Researcher: The target is a CHAD domain-containing protein from Desulfovibrionaceae: MLHSIRKWLGRWRRSRELRALVEPEAFAGLSRELRDLARIAAGLWPDEPAFQDRVKRIQDEMNQLEAMAVKPEFLGIPTQKRLELRQSLLGSRDQLMETVRRAQPPTSTTQ

The starting design is a 75-residue minibinder: QEAFEELLRRHRELFESWEEEAEAIKKAPEKEDGKSKDGKDKKGLERIYRKLLAIMMALPAFFGALMEILEKKKA

A model of the two together, with the target as the first chain:
């Protein structure tokens, strides 16, 4: 009984945290992060036209997601599907951040 | 490389699941009264799902281009 109460409190806290993760503002924030990371990546290889097209496409899609995430129709998507979208965006952000970090050595010359 | 391929695989699975949902919404037309009232905003919901699908497609294509350029610049 007592450890069941502790498990219930943990589940309640995680449930509240999960709902906060799928609030419209959370998606708007992720959209801006991805847009900014794509812009940074674009600055690394400005002379790559195919890559620049992909960056522009991603920036356009993130702008649209940001606008869409705050609309009431977005809440019509089930919480499970919004969590799946969040996981995809997080995975993409983490991968892009890692790639940009590795492509942009912090101090390659004056060590 | 393995992390990138796993990301692509997960996106593909999510894309297929979301495409099925979008098709189900499209095929669930204005039946008399679905009572859910989602019939009134069904076009809006389908449009949102289609946009999300486009986003899910654009991300893997972007990462593919990113990985290609990294391999070209590695030398």
């Amino acid at each position: 009984m007592l450890h069941s109460i502790r498990k219930w409190l943990g589940r309640w806290r995680r449930s509240r945290e999960l709902r906060a993760l799928v609030e419209p503002e959370a998606f708007a924030g992720l959209s801006r992060e991805l847009r900014d990371l794509a812009r940074i990546a674009a600055g690394l290889w400005p002379d790559e036209p195919a890559f620049q097209d992909r960056v522009k496409r991603i920036q356009d899609e993130m702008n649209q997601l940001e606008a869409m995430a705050v609309k009431p129709e977005f809440l019509g998507i089930p919480t499970q599907k919004r969590l799946e979208l969040r996981q995809s965006l997080l995975g993409s952000r983490d991968q892009l951040m890692e790639t940009v970090r590795r492509a942009q050595p912090p101090t390659s010359t004056t060590q | 490389q393995e992390a990138f391929e796993e990301l692509l695989r997960r996106h593909r699975e999510l894309f297929e699941s979301w495409e099925e949902e979008a098709e189900a919404i499209k095929k669930a037309p204005e039946k008399e009264d679905g009572k859910s009232k989602d019939g009134k905003d069904k076009k809006g919901l389908e449009r949102i799902y289609r946009k999300l699908l486009a986003i899910m497609m654009a991300l893997p294509a972007f990462f593919g281009a990113l990985m290609e350029i990294l391999e070209k610049k590695k030398a």

How does it sit?

Modeller: Its first helix lies along target K81 to Q95. Its second runs from a greasy patch around target M68, F74 and I77, past I58, to W45 and F51. None of these binders has been made or tested, so structures and outcomes alike are computed.

Researcher: The first trial is K51T+I55Y. Binder K51 hydrogen-bonds to target Q64 and touches M68; binder I55 meets target E61 and L65. Should binding rise or fall?

Modeller: Fall sharply, most likely, with no reliable pose predicted. Threonine may be too short or tyrosine too bulky; the pair can't be separated.

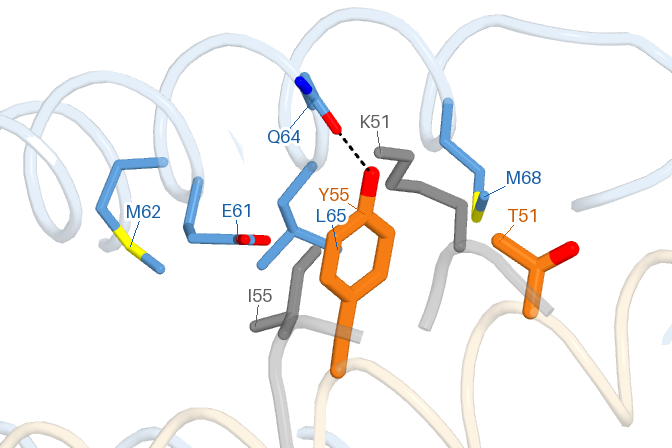
K51T+I55Y near target E61, Q64, L65 and M68, with old side chains gray, new ones orange and target residues blue. In every panel, a dashed line is a polar contact in that particular model; a bond that most other predictions lack is treated as absent in the text.

Researcher: Binder L70 rests against target W45 and T99. Is L70R a gain or a loss?

Modeller: Seemingly a wash, so it is set aside. Arginine moves to target R102 and A103, hydrogen-bonding to the R102 backbone, perhaps an even trade.

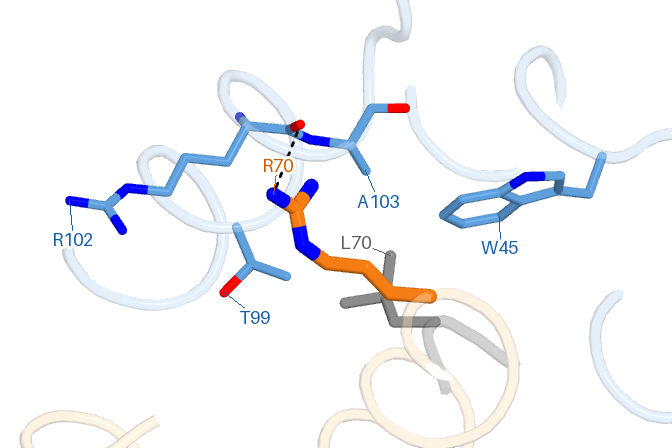
L70R with target W45, T99, R102 and A103.

Researcher: Binder F62 nestles among target F51, R54, V55, I58 and L96, while binder K73 touches target W45 and salt-bridges E48. Does F62L+K73E compromise binding?

Modeller: Yes, severely in the prediction, which finds no dependable pose. Glutamate could repel target E48, though losing the ring may also matter.

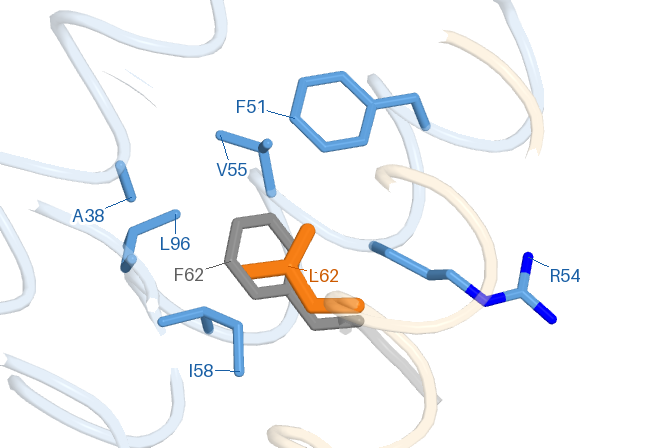
F62L with target F51, R54, V55, I58 and L96.

Researcher: Binder A58 only grazes target R57, I58 and E61, and L70 still meets W45 and T99. Does A58N+L70Y give better affinity?

Modeller: No, far poorer predicted affinity, without a trustworthy pose. Either larger side chain might crowd the interface.

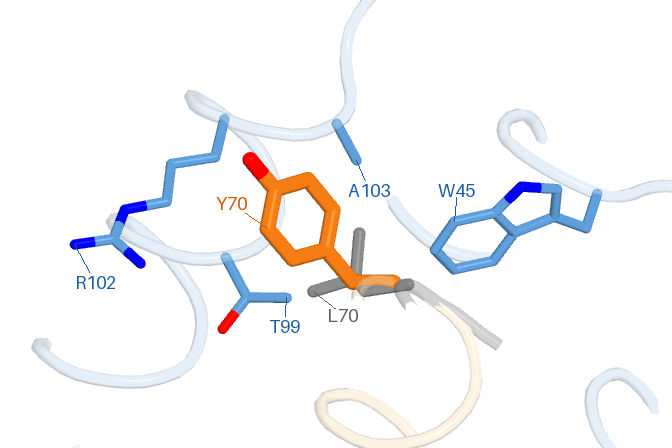
L70Y with target W45, T99, R102 and A103.

Researcher: F62H changes that ring among target F51, R54, V55, I58 and L96. Good idea or bad?

Modeller: Good idea; predicted affinity rises, making this the best design so far. Histidine hydrogen-bonds to target R54 and lies against R57 and I58. A polar ring probably suits these charged neighbours. Some contacts elsewhere go, but binder M56 reaches target L89 and binder L59 reaches target M62.

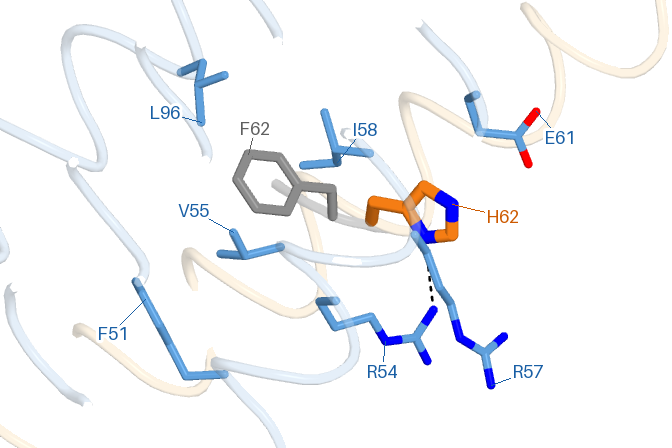
F62H with target F51, R54, R57, I58 and E61.

Researcher: Binder I69 now touches target W45, A50 and F51. Does I69M give the target a stronger partner?

Modeller: Yes, a stronger one as modelled, and it is kept. Methionine retains those neighbours and adds target R54, presumably through its longer, flexible chain, although binder K73 loses its salt bridge.

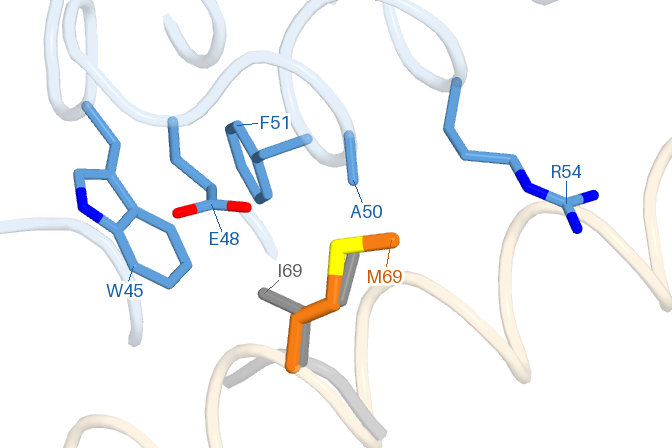
I69M with target W45, A50, F51 and R54.

Researcher: Binder L52 sits against target L65, M68 and F74; binder E68 has no lasting contact. Would L52I+E68Y raise or lower binding?

Modeller: Raise it, most likely, so both join F62H and I69M in the best design so far. Isoleucine adds target L85, while tyrosine stays unengaged. Binder K73 regains its salt bridge and M69 leaves target W45. A snugger hydrophobic fit is plausible, but neither substitution can be credited alone.

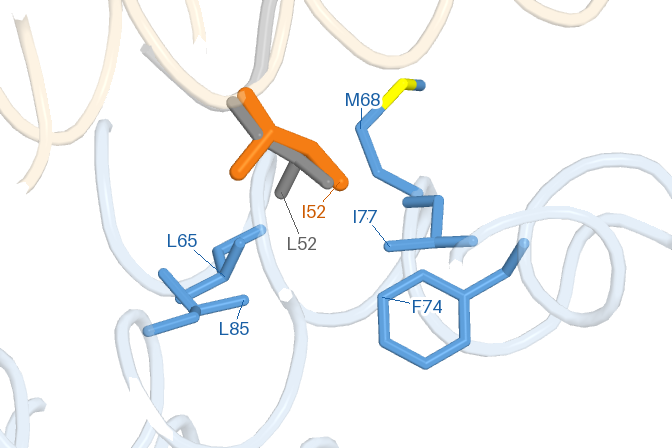
L52I with target L65, M68, F74 and L85.

Researcher: Binder I48 contacts target M68, E73, F74 and I77; binder F63 contacts target I58, S92, Q95 and L96. Is I48Q+F63Y a gain or a loss?

Modeller: Seemingly a large loss. Glutamine hydrogen-bonds to the target M68 backbone but abandons F74 and I77, while tyrosine keeps the same neighbours. Either added polar group could be responsible.

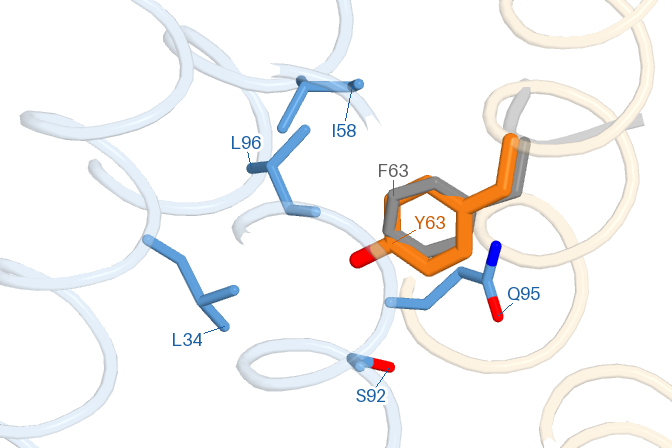
F63Y with target I58, S92, Q95 and L96.

Researcher: Binder I55 lies against target E61, Q64 and L65. Does I55F compromise binding?

Modeller: Yes, heavily, by the prediction. The ring reaches target M62, L85 and L89, but contacts along the binder's first helix rearrange. Its bulk may wedge the helices out of place, which would also fit the earlier trial containing I55Y.

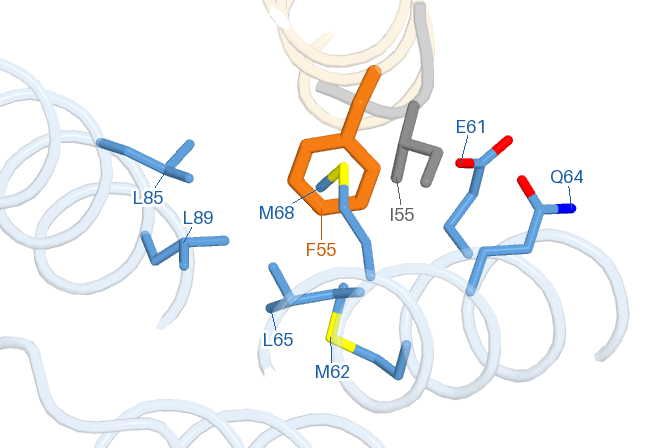
I55F with target E61, M62, L65, L85 and L89.

Researcher: Binder L59 leans on target I58 and M62. Does L59A improve affinity?

Modeller: No, computed affinity is much poorer, and no convincing pose emerges. Alanine probably leaves a hydrophobic hollow in the middle of the interface.

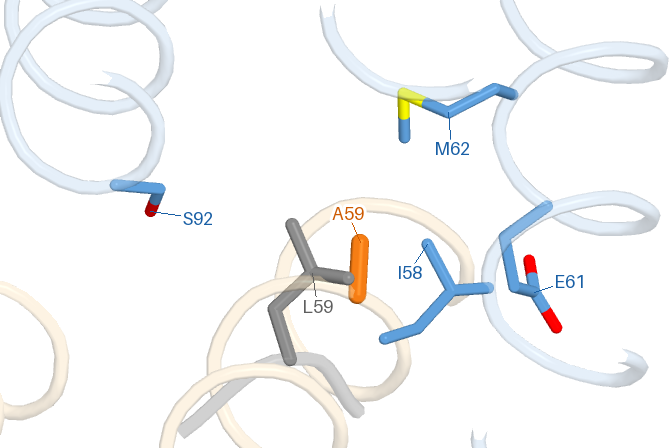
L59A with target I58, E61, M62 and S92.

Researcher: What about F63Y alone, at the ring touching target I58, S92, Q95 and L96? Good idea or bad?

Modeller: Bad idea; predicted binding drops steeply. The neighbours are unchanged, so contacts don't explain it. Perhaps the hydroxyl is costly to bury. This substitution could account for the I48Q+F63Y loss, leaving I48Q unresolved.

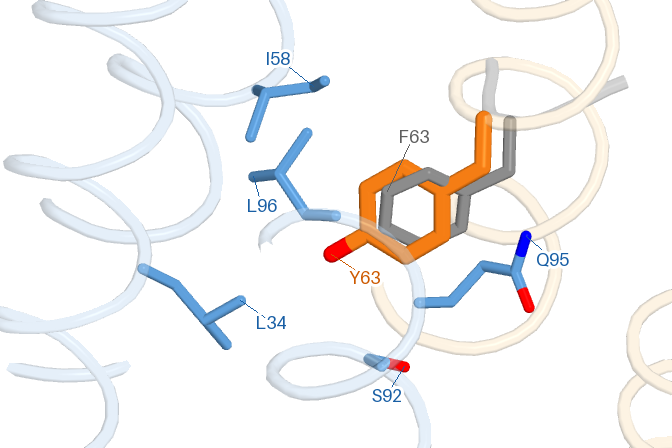
F63Y with target I58, S92, Q95 and L96.

Researcher: Binder Y49 touches target I77 and K81, with F63 placed as before. Does Y49F+F63Y make a stronger partner?

Modeller: No, it is expected to be far weaker. Binder F49 adds target P78, and Y63 hydrogen-bonds to target S92, yet neither offsets the loss. Since F63Y costs so much alone, this says little about Y49F.

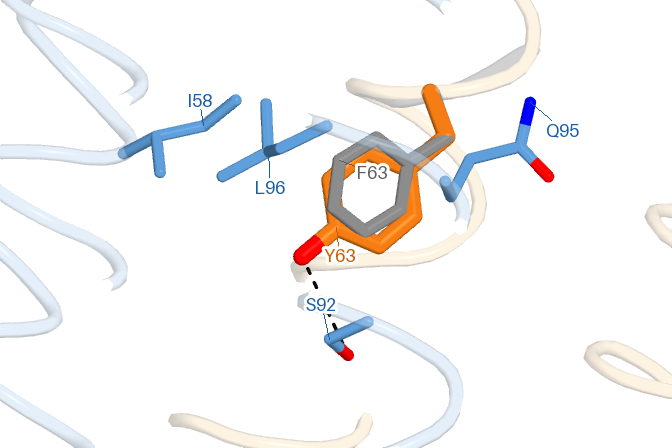
F63Y with target I58, S92, Q95 and L96.

Researcher: Binder R47 makes no persistent contact with the target. Would R47I raise or lower binding?

Modeller: Neither; binding would likely stay about level, and it isn't adopted. Isoleucine also stays clear of the target, which probably explains the indifference.

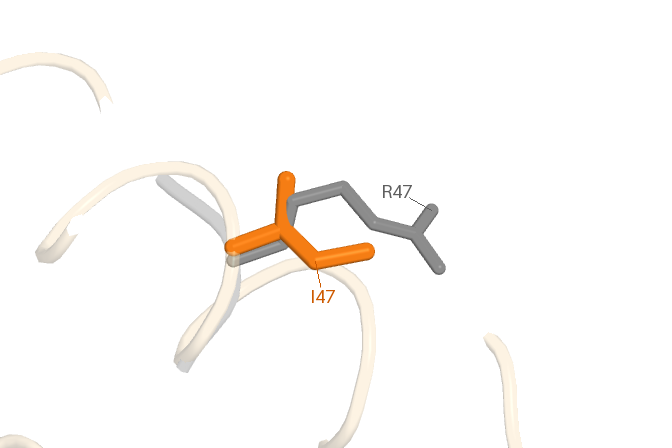
R47I, with no target residue close enough to draw.

Researcher: On the first helix, binder F4 touches target Q95 and binder H11 touches target S88. Is F4Y+H11W a gain or a loss?

Modeller: Apparently a major loss, and the pose shifts. Tyrosine goes to target L44 and the A103 backbone, tryptophan to L96 and V100. Tryptophan may be too large for the original seat, but its effect isn't isolated.

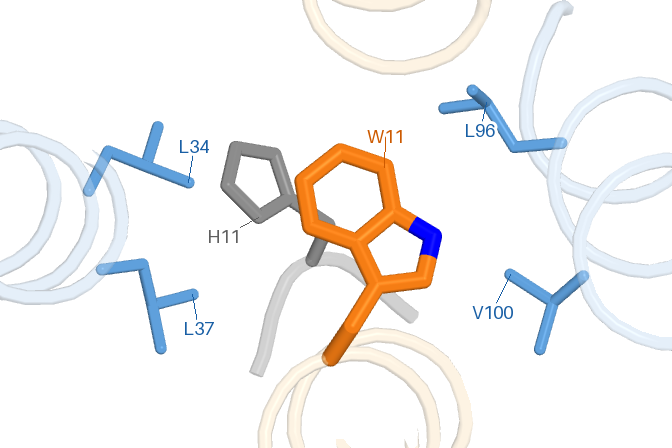
H11W with target L34, L37, L96 and V100, the old binder laid onto the new pose.

Researcher: Binder E71 just brushes target R102. Does E71I compromise binding?

Modeller: No, it roughly matches the best design so far in the prediction, and isn't kept. Isoleucine remains equally peripheral, suggesting the charge contributes little.

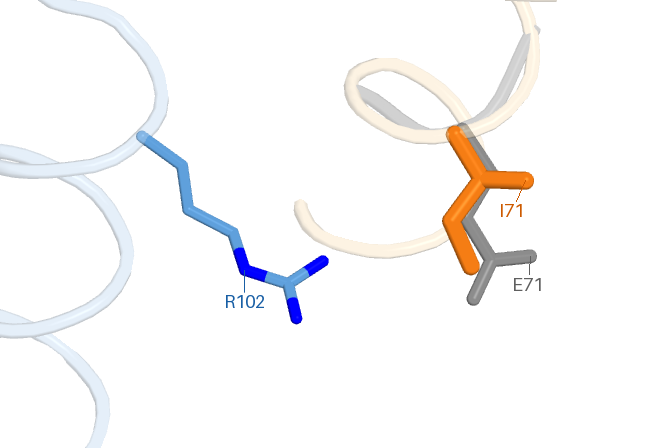
E71I with target R102.

Researcher: Y49K replaces the binder ring lying against target I77 and K81. Does it give better affinity?

Modeller: No, much poorer predicted affinity, with no credible pose. Lysine likely loses the ring's broad contact and brings a positive charge near target K81.

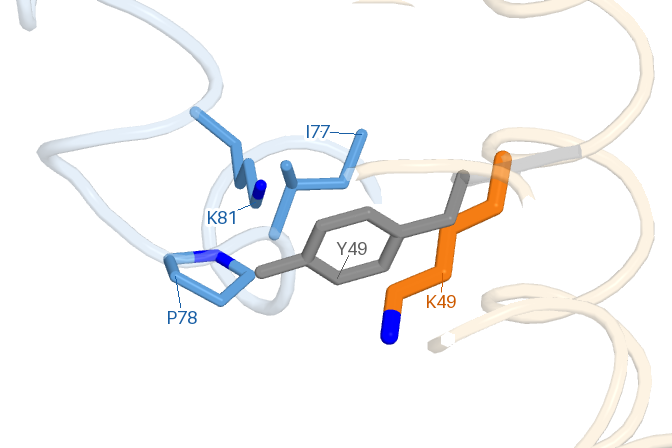
Y49K with target I77, P78 and K81.

Researcher: Binder A3 scarcely reaches target Q95. Is A3F a good idea or bad?

Modeller: Neither, really; modelled binding holds steady, so alanine stays. The ring meets target D94 and E98, acidic residues that probably offer it little hydrophobic reward.

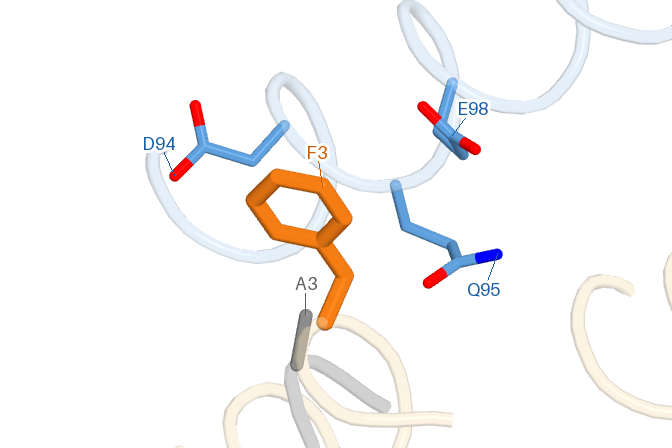
A3F with target D94, Q95 and E98.

Researcher: Binder L14 rests on target E84 and L85. Does L14R give the target a stronger partner?

Modeller: No, a much weaker one is predicted. Arginine touches target E84 and Q87 and hydrogen-bonds to S88, but leaves L85, and binder S17 and E21 lose contacts nearby. The new polar bond apparently can't replace leucine's fit.

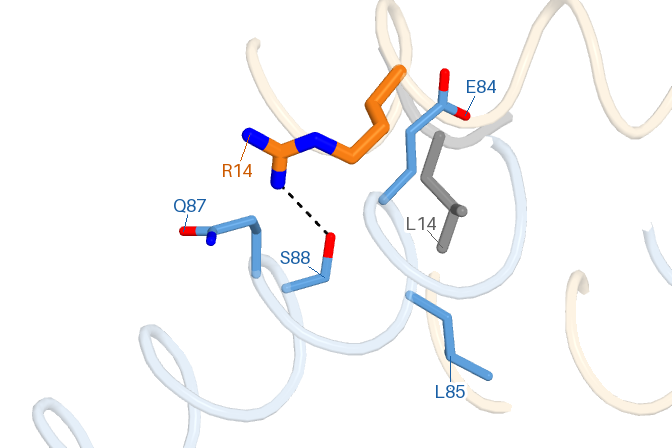
L14R with target E84, L85, Q87 and S88.

Researcher: Which design comes out best overall?

Modeller: The one carrying L52I+F62H+E68Y+I69M, with a confidently modelled interface and far better predicted binding than the start: QEAFEELLRRHRELFESWEEEAEAIKKAPEKEDGKSKDGKDKKGLERIYRKILAIMMALPAHFGALMYMLEKKKA

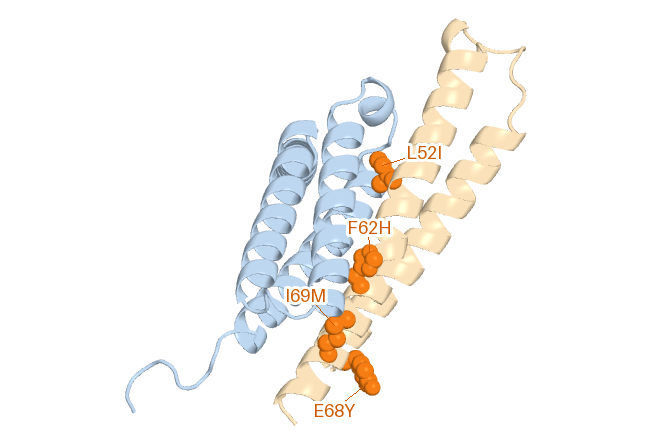
The final complex, target pale blue and binder pale orange, with side chains that differ from the start as orange spheres.

Researcher: So what does this target want from a binder?

Modeller: The predictions favor an aliphatic core along the second helix: isoleucines at binder 52 and 55 against target L65, and leucine at 59 against target I58 and M62. Around it they favor an aromatic at binder 49 by target I77, phenylalanine at 63 by target L96, and leucine at 14 by target L85. Near target R54, they favor a hydrogen-bonding histidine at binder 62 and a flexible methionine at 69.

They argue against a bulky ring at binder 55, alanine at 59, tyrosine at 63, and a positive charge at 14 or 49. Binder positions 3, 47, 70 and 71 each tolerate a different side chain without predicted benefit. Extra hydrogen bonds are no guarantee of a gain, especially where they cost hydrophobic contact.